Biochemist: The target is a response regulator receiver protein from Terriglobia: MLEKSDAGKTLILLVEDNPADVGLFRLALKDAELDCDLTVLEDGAAALSLIRHSDTGAGARIPDLAVLDLNLPKNGGLEVLEAIRANSAFANMRVAILSSSSSPRERARIEEFGVDRFITKPLDLDGFLGIGSVLKDLLREGSGQSASAL

The starting nanobody, numbered sequentially along its chain, is: EVQLLESGGGLVQPGGSLRLSCAASGRTSSLIAMGWFRQAPGKGREFVATINLNDGSTYYGDSVKGRFTISRDNSKNTAYLQMNSLRAEDTAVYYCAASEDYIFIPGFEELYKYWGQGTQVTVSS

This is the structural model for those sequences.
């Protein structure tokens, strides 16, 4: 069908402070056979700093998808989402929320800024591994569009 | 866990050369990137260079491009910084840094999880 450009591997940014959930997330990607590069940031302050200082230097690359936990130390996931939406460099980056729960106020703010997917963290291993398929489907929705630029 | 040990710092005259080494130990097979940052007195930390350990891609800060070369020896889990045409402005403590994750903004220091203790480079006549 289309000749592929050399865009490189899918790059996912995970913002998550819980090491167990990071480990489960890595397993979920492997279980879904999602071939990607992964970068993990452990708190909201690190994520905000990256987003606010993302003047791209040599070798800089914008992630294809950011997965944000709402409940982060230092700065919350909603602050990170707001900063992403305020920075035009990240306008084409997809965003998914991965969180244990959210209040109606948090959901209203998420709807205000917009996300591509909201995922409630499953309580069991099989459910958590299913996140990989959800993310794979989300990335397919976006990745099919880049092949037609010729 | 990974530990980084810098060596090769010292005193050198302007126009001279110096080679820094950073030896990684511990769970080094998980490393994807190694790099160098520097901090001059009274200044913030500045990105110098990074190398992707899987594909060998290299990235340099603007102030050192063309004068410094980063390389690796995967058999020794070691990254090297060859510094040529040294200037007084290159005087700094040089820190080795490493990551188990992909570095998509080479100059963003929060992406590097492991840091060495630093080695002093002084360029003076």
């Amino acid at each position: 069908m289309l000749e592929k450009s050399d865009a490189g591997k899918t790059l996912i940014l995970l913002v998550e402070d819980n090491p167990a959930d990071v480990g489960l997330f890595r397993l979920a990607l492997k279980d879904a056979e999602l071939d990607c590069d992964l970068t993990v940031l452990e708190d909201g302050a690190a994520a905000l700093s990256l987003i606010r200082h993302s003047d791209t230097g040599a070798g800089a690359r914008i992630p294809d998808l950011a997965v944000l936990d709402l409940n982060l130390p230092k700065n919350g996931g909603l602050e990170v989402l707001e900063a992403i939406r305020a920075n035009s460099a990240f306008a084409n980056m997809r965003v998914a929320i991965l969180s244990s729960s959210s209040s109606p106020r948090e959901r209203a703010r998420i709807e205000e800024f917009g996300v591509d997917r909201f995922i409630t963290k499953p309580l069991d291993l099989d459910g958590f591994l299913g996140i990989g398929s959800v993310l794979k489907d989300l990335l397919r929705e976006g990745s099919g569009q880049s092949a037609s630029a010729l | 866990e990974v530990q980084l040990l810098e060596s090769g710092g010292g005193l050198v005259q302007p126009g001279g050369s110096l080679r820094l080494s950073c030896a990684a130990s511990g769970r080094t097979s998980s490393l994807i990137a190694m790099g160098w940052f520097r901090q001059a007195p009274g200044k913030g930390r500045e990105f110098v260079a990074t190398i992707n350990l899987n594909d060998g891609s290299t990235y340099y800060g603007d102030s050192v491009k063309g004068r410094f070369t980063i390389s690796r020896d995967n058999s020794k889990n070691t990254a090297y910084l060859q510094m040529n045409s040294l200037r007084a402005e290159d005087t700094a403590v040089y820190y080795c840094a490493a990551s188990e994750d992909y570095i998509f903004i080479p100059g963003f220091e929060e992406l590097y999880k492991y840091w060495g203790q630093g080695t002093q480079v002084t360029v003076s006549s």

Structural biologist: All the structures and outcomes here are computed predictions, untested by experiment.

Biochemist: The first variant changes binder tyrosine 59 to leucine, aspartate 101 to glutamate and phenylalanine 104 to leucine. Tyr59 touches target Gly59, Asp101 forms a salt bridge with target Arg26, and Phe104 lies against a patch including target Leu11, Leu13 and Leu50. Is this a gain or a loss for binding?

Structural biologist: A predicted loss, so the starting sequence remains our working design. No reliable binding pose emerges, which leaves the cause unclear.

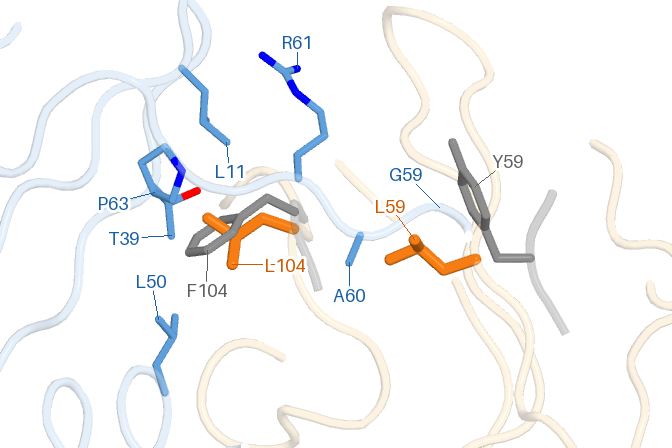
Phenylalanine 104 to leucine and tyrosine 59 to leucine are shown near target Leu11, Leu50 and Gly59, with old side chains gray, new ones orange and target residues blue. Here and below, any dashes link polar atoms that lie close in one sampled model; the description keeps to bonds found in a majority of the models.

Biochemist: Next come asparagine 52 to leucine, phenylalanine 104 to asparagine and isoleucine 105 to methionine. Asn52 in CDR2 has no stable contact. In CDR3, Phe104 covers that leucine patch and Ile105 touches target Leu50 and Ser54. True or false: this variant and the working design bind about equally?

Structural biologist: False; it is predicted to bind far better and becomes the working design. Asn104 covers less surface, but retains target Leu11, Thr39 and the backbone pairing with Arg61, and adds a hydrogen bond to that arginine's backbone. Met105 touches target Leu50, while Leu52 makes no lasting contact. The added bond may anchor the loop, though I cannot separate the three mutations.

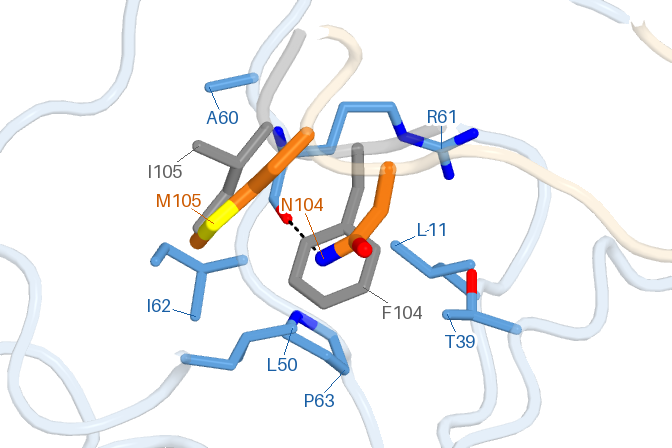
Phenylalanine 104 to asparagine and isoleucine 105 to methionine are shown with target Leu11, Thr39, Leu50 and Arg61.

Biochemist: Now take serine 29 to phenylalanine, aspartate 101 to serine and glycine 107 to serine. Of these, only Asp101 steadily touches the target, at Arg26 and Val40. If I order this variant, should I expect better or worse binding?

Structural biologist: Neither; the prediction is about the same, and the working design stays. Ser101 gives up the salt bridge, but touches target Thr39 and hydrogen bonds to the backbone of Val40, perhaps an even trade. The other two positions still make no steady contact.

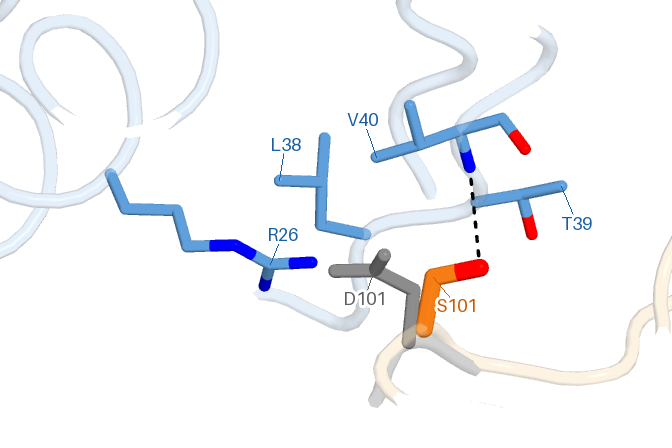
Aspartate 101 to serine is shown with target Arg26, Thr39 and Val40.

Biochemist: Binder Leu111, in CDR3, rests against target Thr39, Leu41 and Leu50. Does leucine 111 to tryptophan weaken or strengthen the association?

Structural biologist: It greatly weakens the predicted association. There is no trustworthy pose to inspect, but the bulky indole is probably too large for this hydrophobic spot.

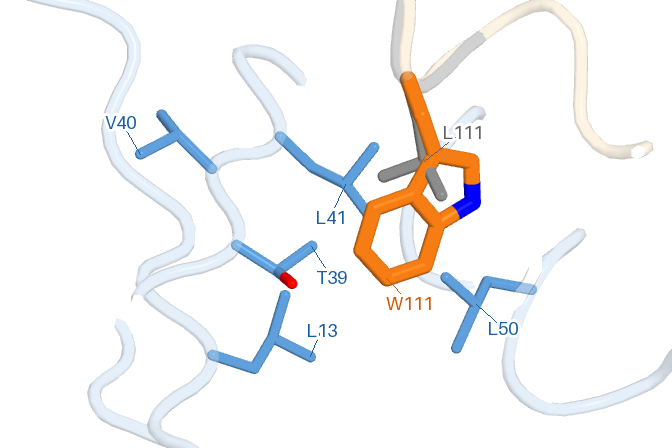
Leucine 111 to tryptophan is overlaid on the earlier pose, beside target Thr39, Leu41 and Leu50.

Biochemist: Consider tyrosine 59 to methionine, proline 106 to glutamine and lysine 113 to histidine. Tyr59 and Pro106 meet the target loop around Gly59, and Lys113 grazes target Glu42. A gain or a loss?

Structural biologist: A large predicted loss, with no dependable placement of the binder. Removing the proline may loosen CDR3, but either of the other mutations could be responsible.

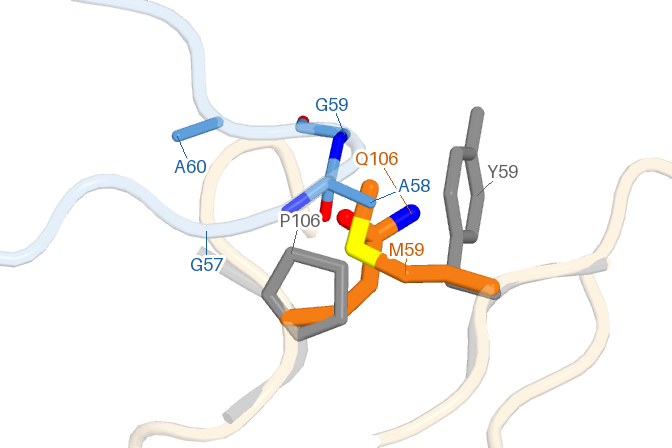
Proline 106 to glutamine and tyrosine 59 to methionine are overlaid on the earlier pose, near target Ala58 and Gly59.

Biochemist: What about tyrosine 102 to isoleucine alone? This CDR3 tyrosine lies against target Leu11, Asp37 and Arg61 and hydrogen bonds to the arginine, while its backbone bonds to target Leu38 and Thr39. Suppose I claim binding stays about equal.

Structural biologist: False; the variant is predicted to bind far worse, and its pose is uncertain. Isoleucine has neither the flat ring nor the hydroxyl, which probably suit this mixed patch of nonpolar and charged side chains.

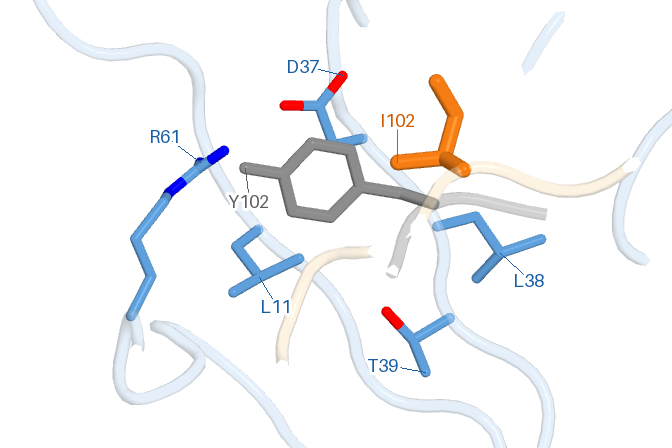
Tyrosine 102 to isoleucine is shown with target Leu11, Asp37 and Arg61.

Biochemist: Another variant pairs tyrosine 102 to isoleucine with aspartate 101 to tyrosine, so it also replaces the salt bridge partner of target Arg26. Would I be ordering a better or a worse binder?

Structural biologist: Worse; predicted binding drops sharply, again without a credible pose. The isoleucine is damaging enough alone, and a tyrosine next door apparently cannot compensate.

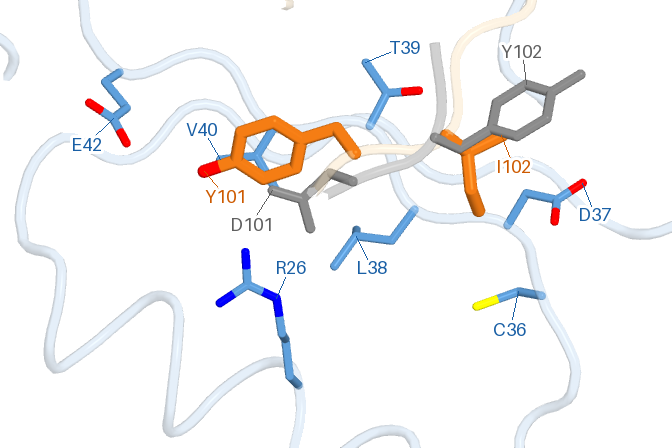
Tyrosine 102 to isoleucine and aspartate 101 to tyrosine are overlaid on the earlier pose, near target Arg26, Asp37 and Val40.

Biochemist: Next are aspartate 101 to serine and isoleucine 103 to proline. Asp101 still meets target Arg26 and Val40, and Ile103 only brushes target Thr39. Do they weaken or strengthen the association?

Structural biologist: They strengthen it in the prediction, and this becomes the working design. Ser101 touches target Thr39 and Val40 and bonds to the latter's backbone, while target Arg26 now bonds to the backbone of binder Glu100. Pro103 has no steady contact but may stiffen the loop in a useful shape. The same serine came with no gain earlier, which hints at a role for the proline without isolating it.

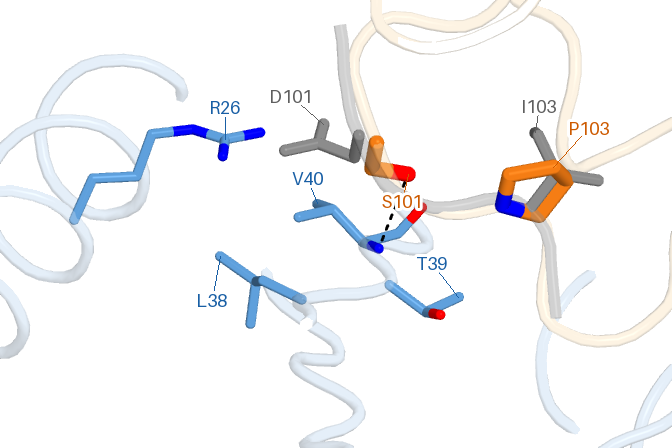
Aspartate 101 to serine and isoleucine 103 to proline are shown with target Arg26, Thr39 and Val40.

Biochemist: Now tyrosine 102 to proline with asparagine 104 to phenylalanine. Both existing residues touch target Leu11 and hydrogen bond with target Arg61. Is that a gain or a loss, in your view?

Structural biologist: A large computed loss. The binder has no well-defined pose, so I can only suspect that losing both polar side chains undermines its hold around target Arg61.

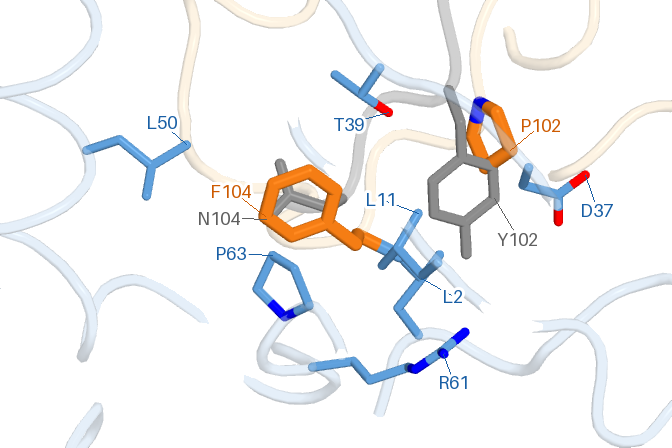
Asparagine 104 to phenylalanine and tyrosine 102 to proline are shown with target Leu11, Asp37 and Arg61.

Biochemist: Then take tyrosine 102 to proline alone, where the binder backbone pairs with the target strand at Leu38. It binds about as well as the working design: true or false?

Structural biologist: False; modelled binding is far worse even with Asn104 retained, and no pose is convincing. Proline lacks a backbone NH, which could disrupt strand pairing. Since isoleucine also fails here, losing the tyrosine side chain probably matters too.

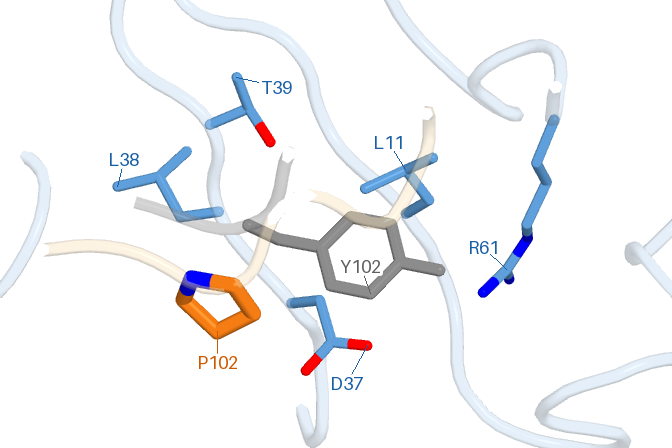
Tyrosine 102 to proline is shown with target Leu38, Thr39 and Arg61.

Biochemist: I am weighing an order for serine 101 to isoleucine, tyrosine 102 to lysine and phenylalanine 108 to valine. Ser101 and Tyr102 run along the target strand, and Phe108 touches Ser49 and Leu50 on a target helix. Better or worse?

Structural biologist: Far worse, by prediction, with no reliable contacts to read. Lysine would put a positive charge near target Arg61, and losing Tyr102 is already suspect, but the other mutations may contribute.

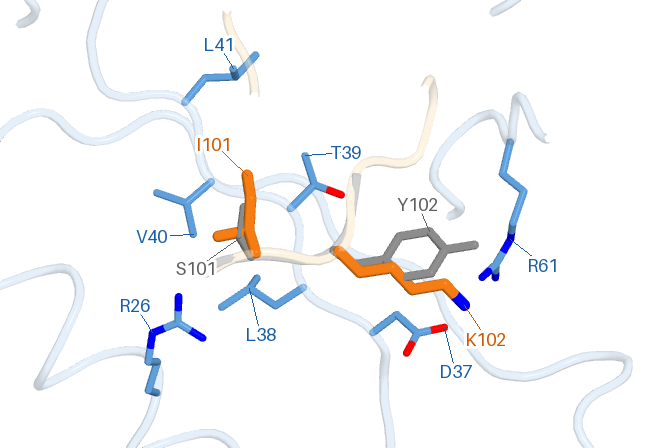
Tyrosine 102 to lysine and serine 101 to isoleucine are overlaid on the earlier pose, near target Asp37, Val40 and Arg61.

Biochemist: How about leucine 53 to tryptophan, serine 101 to tyrosine and asparagine 104 to phenylalanine? Binder Leu53 has no stable contact, while Ser101 and Asn104 bond to the target backbone at Val40 and Arg61, respectively. Is the association weaker or stronger?

Structural biologist: Much weaker, as modelled. Phe104 regains the leucine patch, Tyr101 spreads along the strand and bonds to target Arg26, and Trp53 makes no steady contact. However, both side-chain bonds to the target backbone disappear, as does the bond from binder Glu100 to target Arg26. The extra packing may not repay those losses.

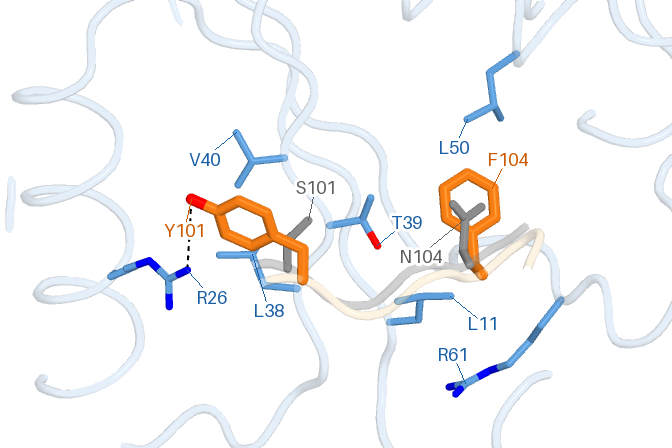
Asparagine 104 to phenylalanine and serine 101 to tyrosine are shown with target Leu11, Arg26, Val40 and Arg61.

Biochemist: Consider tyrosine 102 to phenylalanine, asparagine 104 to valine and leucine 111 to phenylalanine. Tyr102 and Asn104 bond with target Arg61, and Leu111 touches target Leu41. Gain or loss?

Structural biologist: A large predicted loss, leaving the pose unresolved. The variant removes a hydroxyl and an amide and adds bulk where tryptophan fares badly. Any of these could explain it.

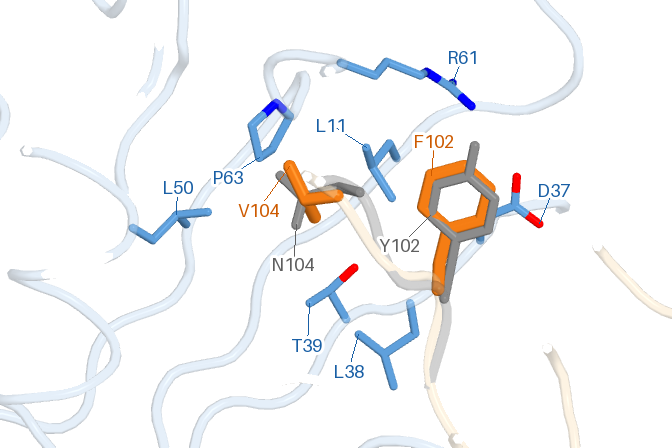
Tyrosine 102 to phenylalanine and asparagine 104 to valine are shown with target Leu11, Thr39 and Arg61.

Biochemist: Leucine 111 to methionine changes only that neighbor of target Leu41. My claim is that binding stays about equal. True or false?

Structural biologist: True, according to the prediction, so the working design keeps leucine. Met111 touches target Thr39 instead, and binder Phe108 picks up target His53. A flexible chain of similar size seems to fit where tryptophan does not.

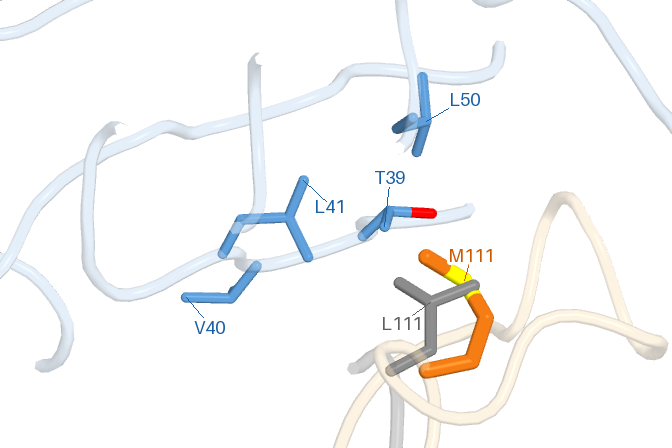
Leucine 111 to methionine is shown with target Thr39, Leu41 and Leu50.

Biochemist: Binder Phe108 sits against target Ser49 and Leu50. If I order phenylalanine 108 to histidine, is binding better or worse?

Structural biologist: Better; predicted binding improves, and the mutation is kept. His108 retains target Leu50, touches target His53 and hydrogen bonds to its backbone. Binder Glu110 also gains a bond to target Ser49, and Leu111 regains target Leu50. Histidine probably suits the end of this helix because it offers both a flat ring and a hydrogen bond donor.

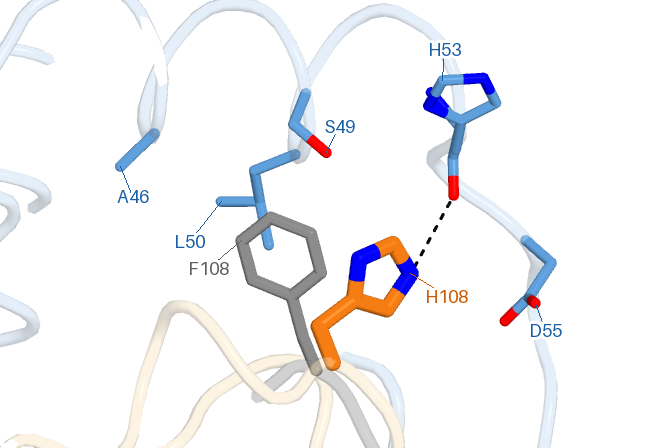
Phenylalanine 108 to histidine is shown with target Ser49, Leu50 and His53.

Biochemist: Which design comes out best overall?

Structural biologist: That one, with predicted binding far better than at the start. It carries asparagine 52 to leucine, aspartate 101 to serine, isoleucine 103 to proline, phenylalanine 104 to asparagine, isoleucine 105 to methionine and phenylalanine 108 to histidine.

Its sequence is: EVQLLESGGGLVQPGGSLRLSCAASGRTSSLIAMGWFRQAPGKGREFVATILLNDGSTYYGDSVKGRFTISRDNSKNTAYLQMNSLRAEDTAVYYCAASESYPNMPGHEELYKYWGQGTQVTVSS

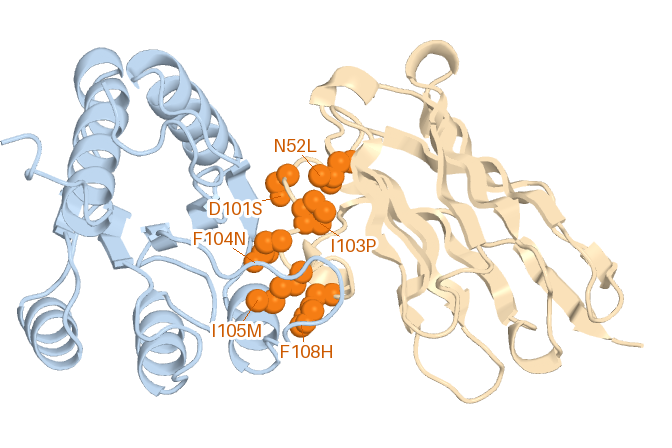
The final complex is shown with the target pale blue, the binder pale orange and side chains that differ from the start as orange spheres.

Biochemist: So what does this target want from a binder?

Structural biologist: The predictions favor a CDR3 that hydrogen bonds to the target backbone at Leu38, Val40, His53 and Arg61 while covering the nearby leucines. On the binder, that means tyrosine at 102 and histidine at 108, both supported by single mutations, and a medium-sized hydrophobic residue, leucine or methionine, at 111. They also favor small polar side chains, serine at 101 and asparagine at 104, alongside Pro103 and Met105, although that evidence comes from combined mutations.

They argue against replacing Tyr102 or putting tryptophan at 111 and, less directly, against large or hydrophobic replacements at 101 and 104. On this surface, they tend to favor a well-placed hydrogen bond over extra bulk.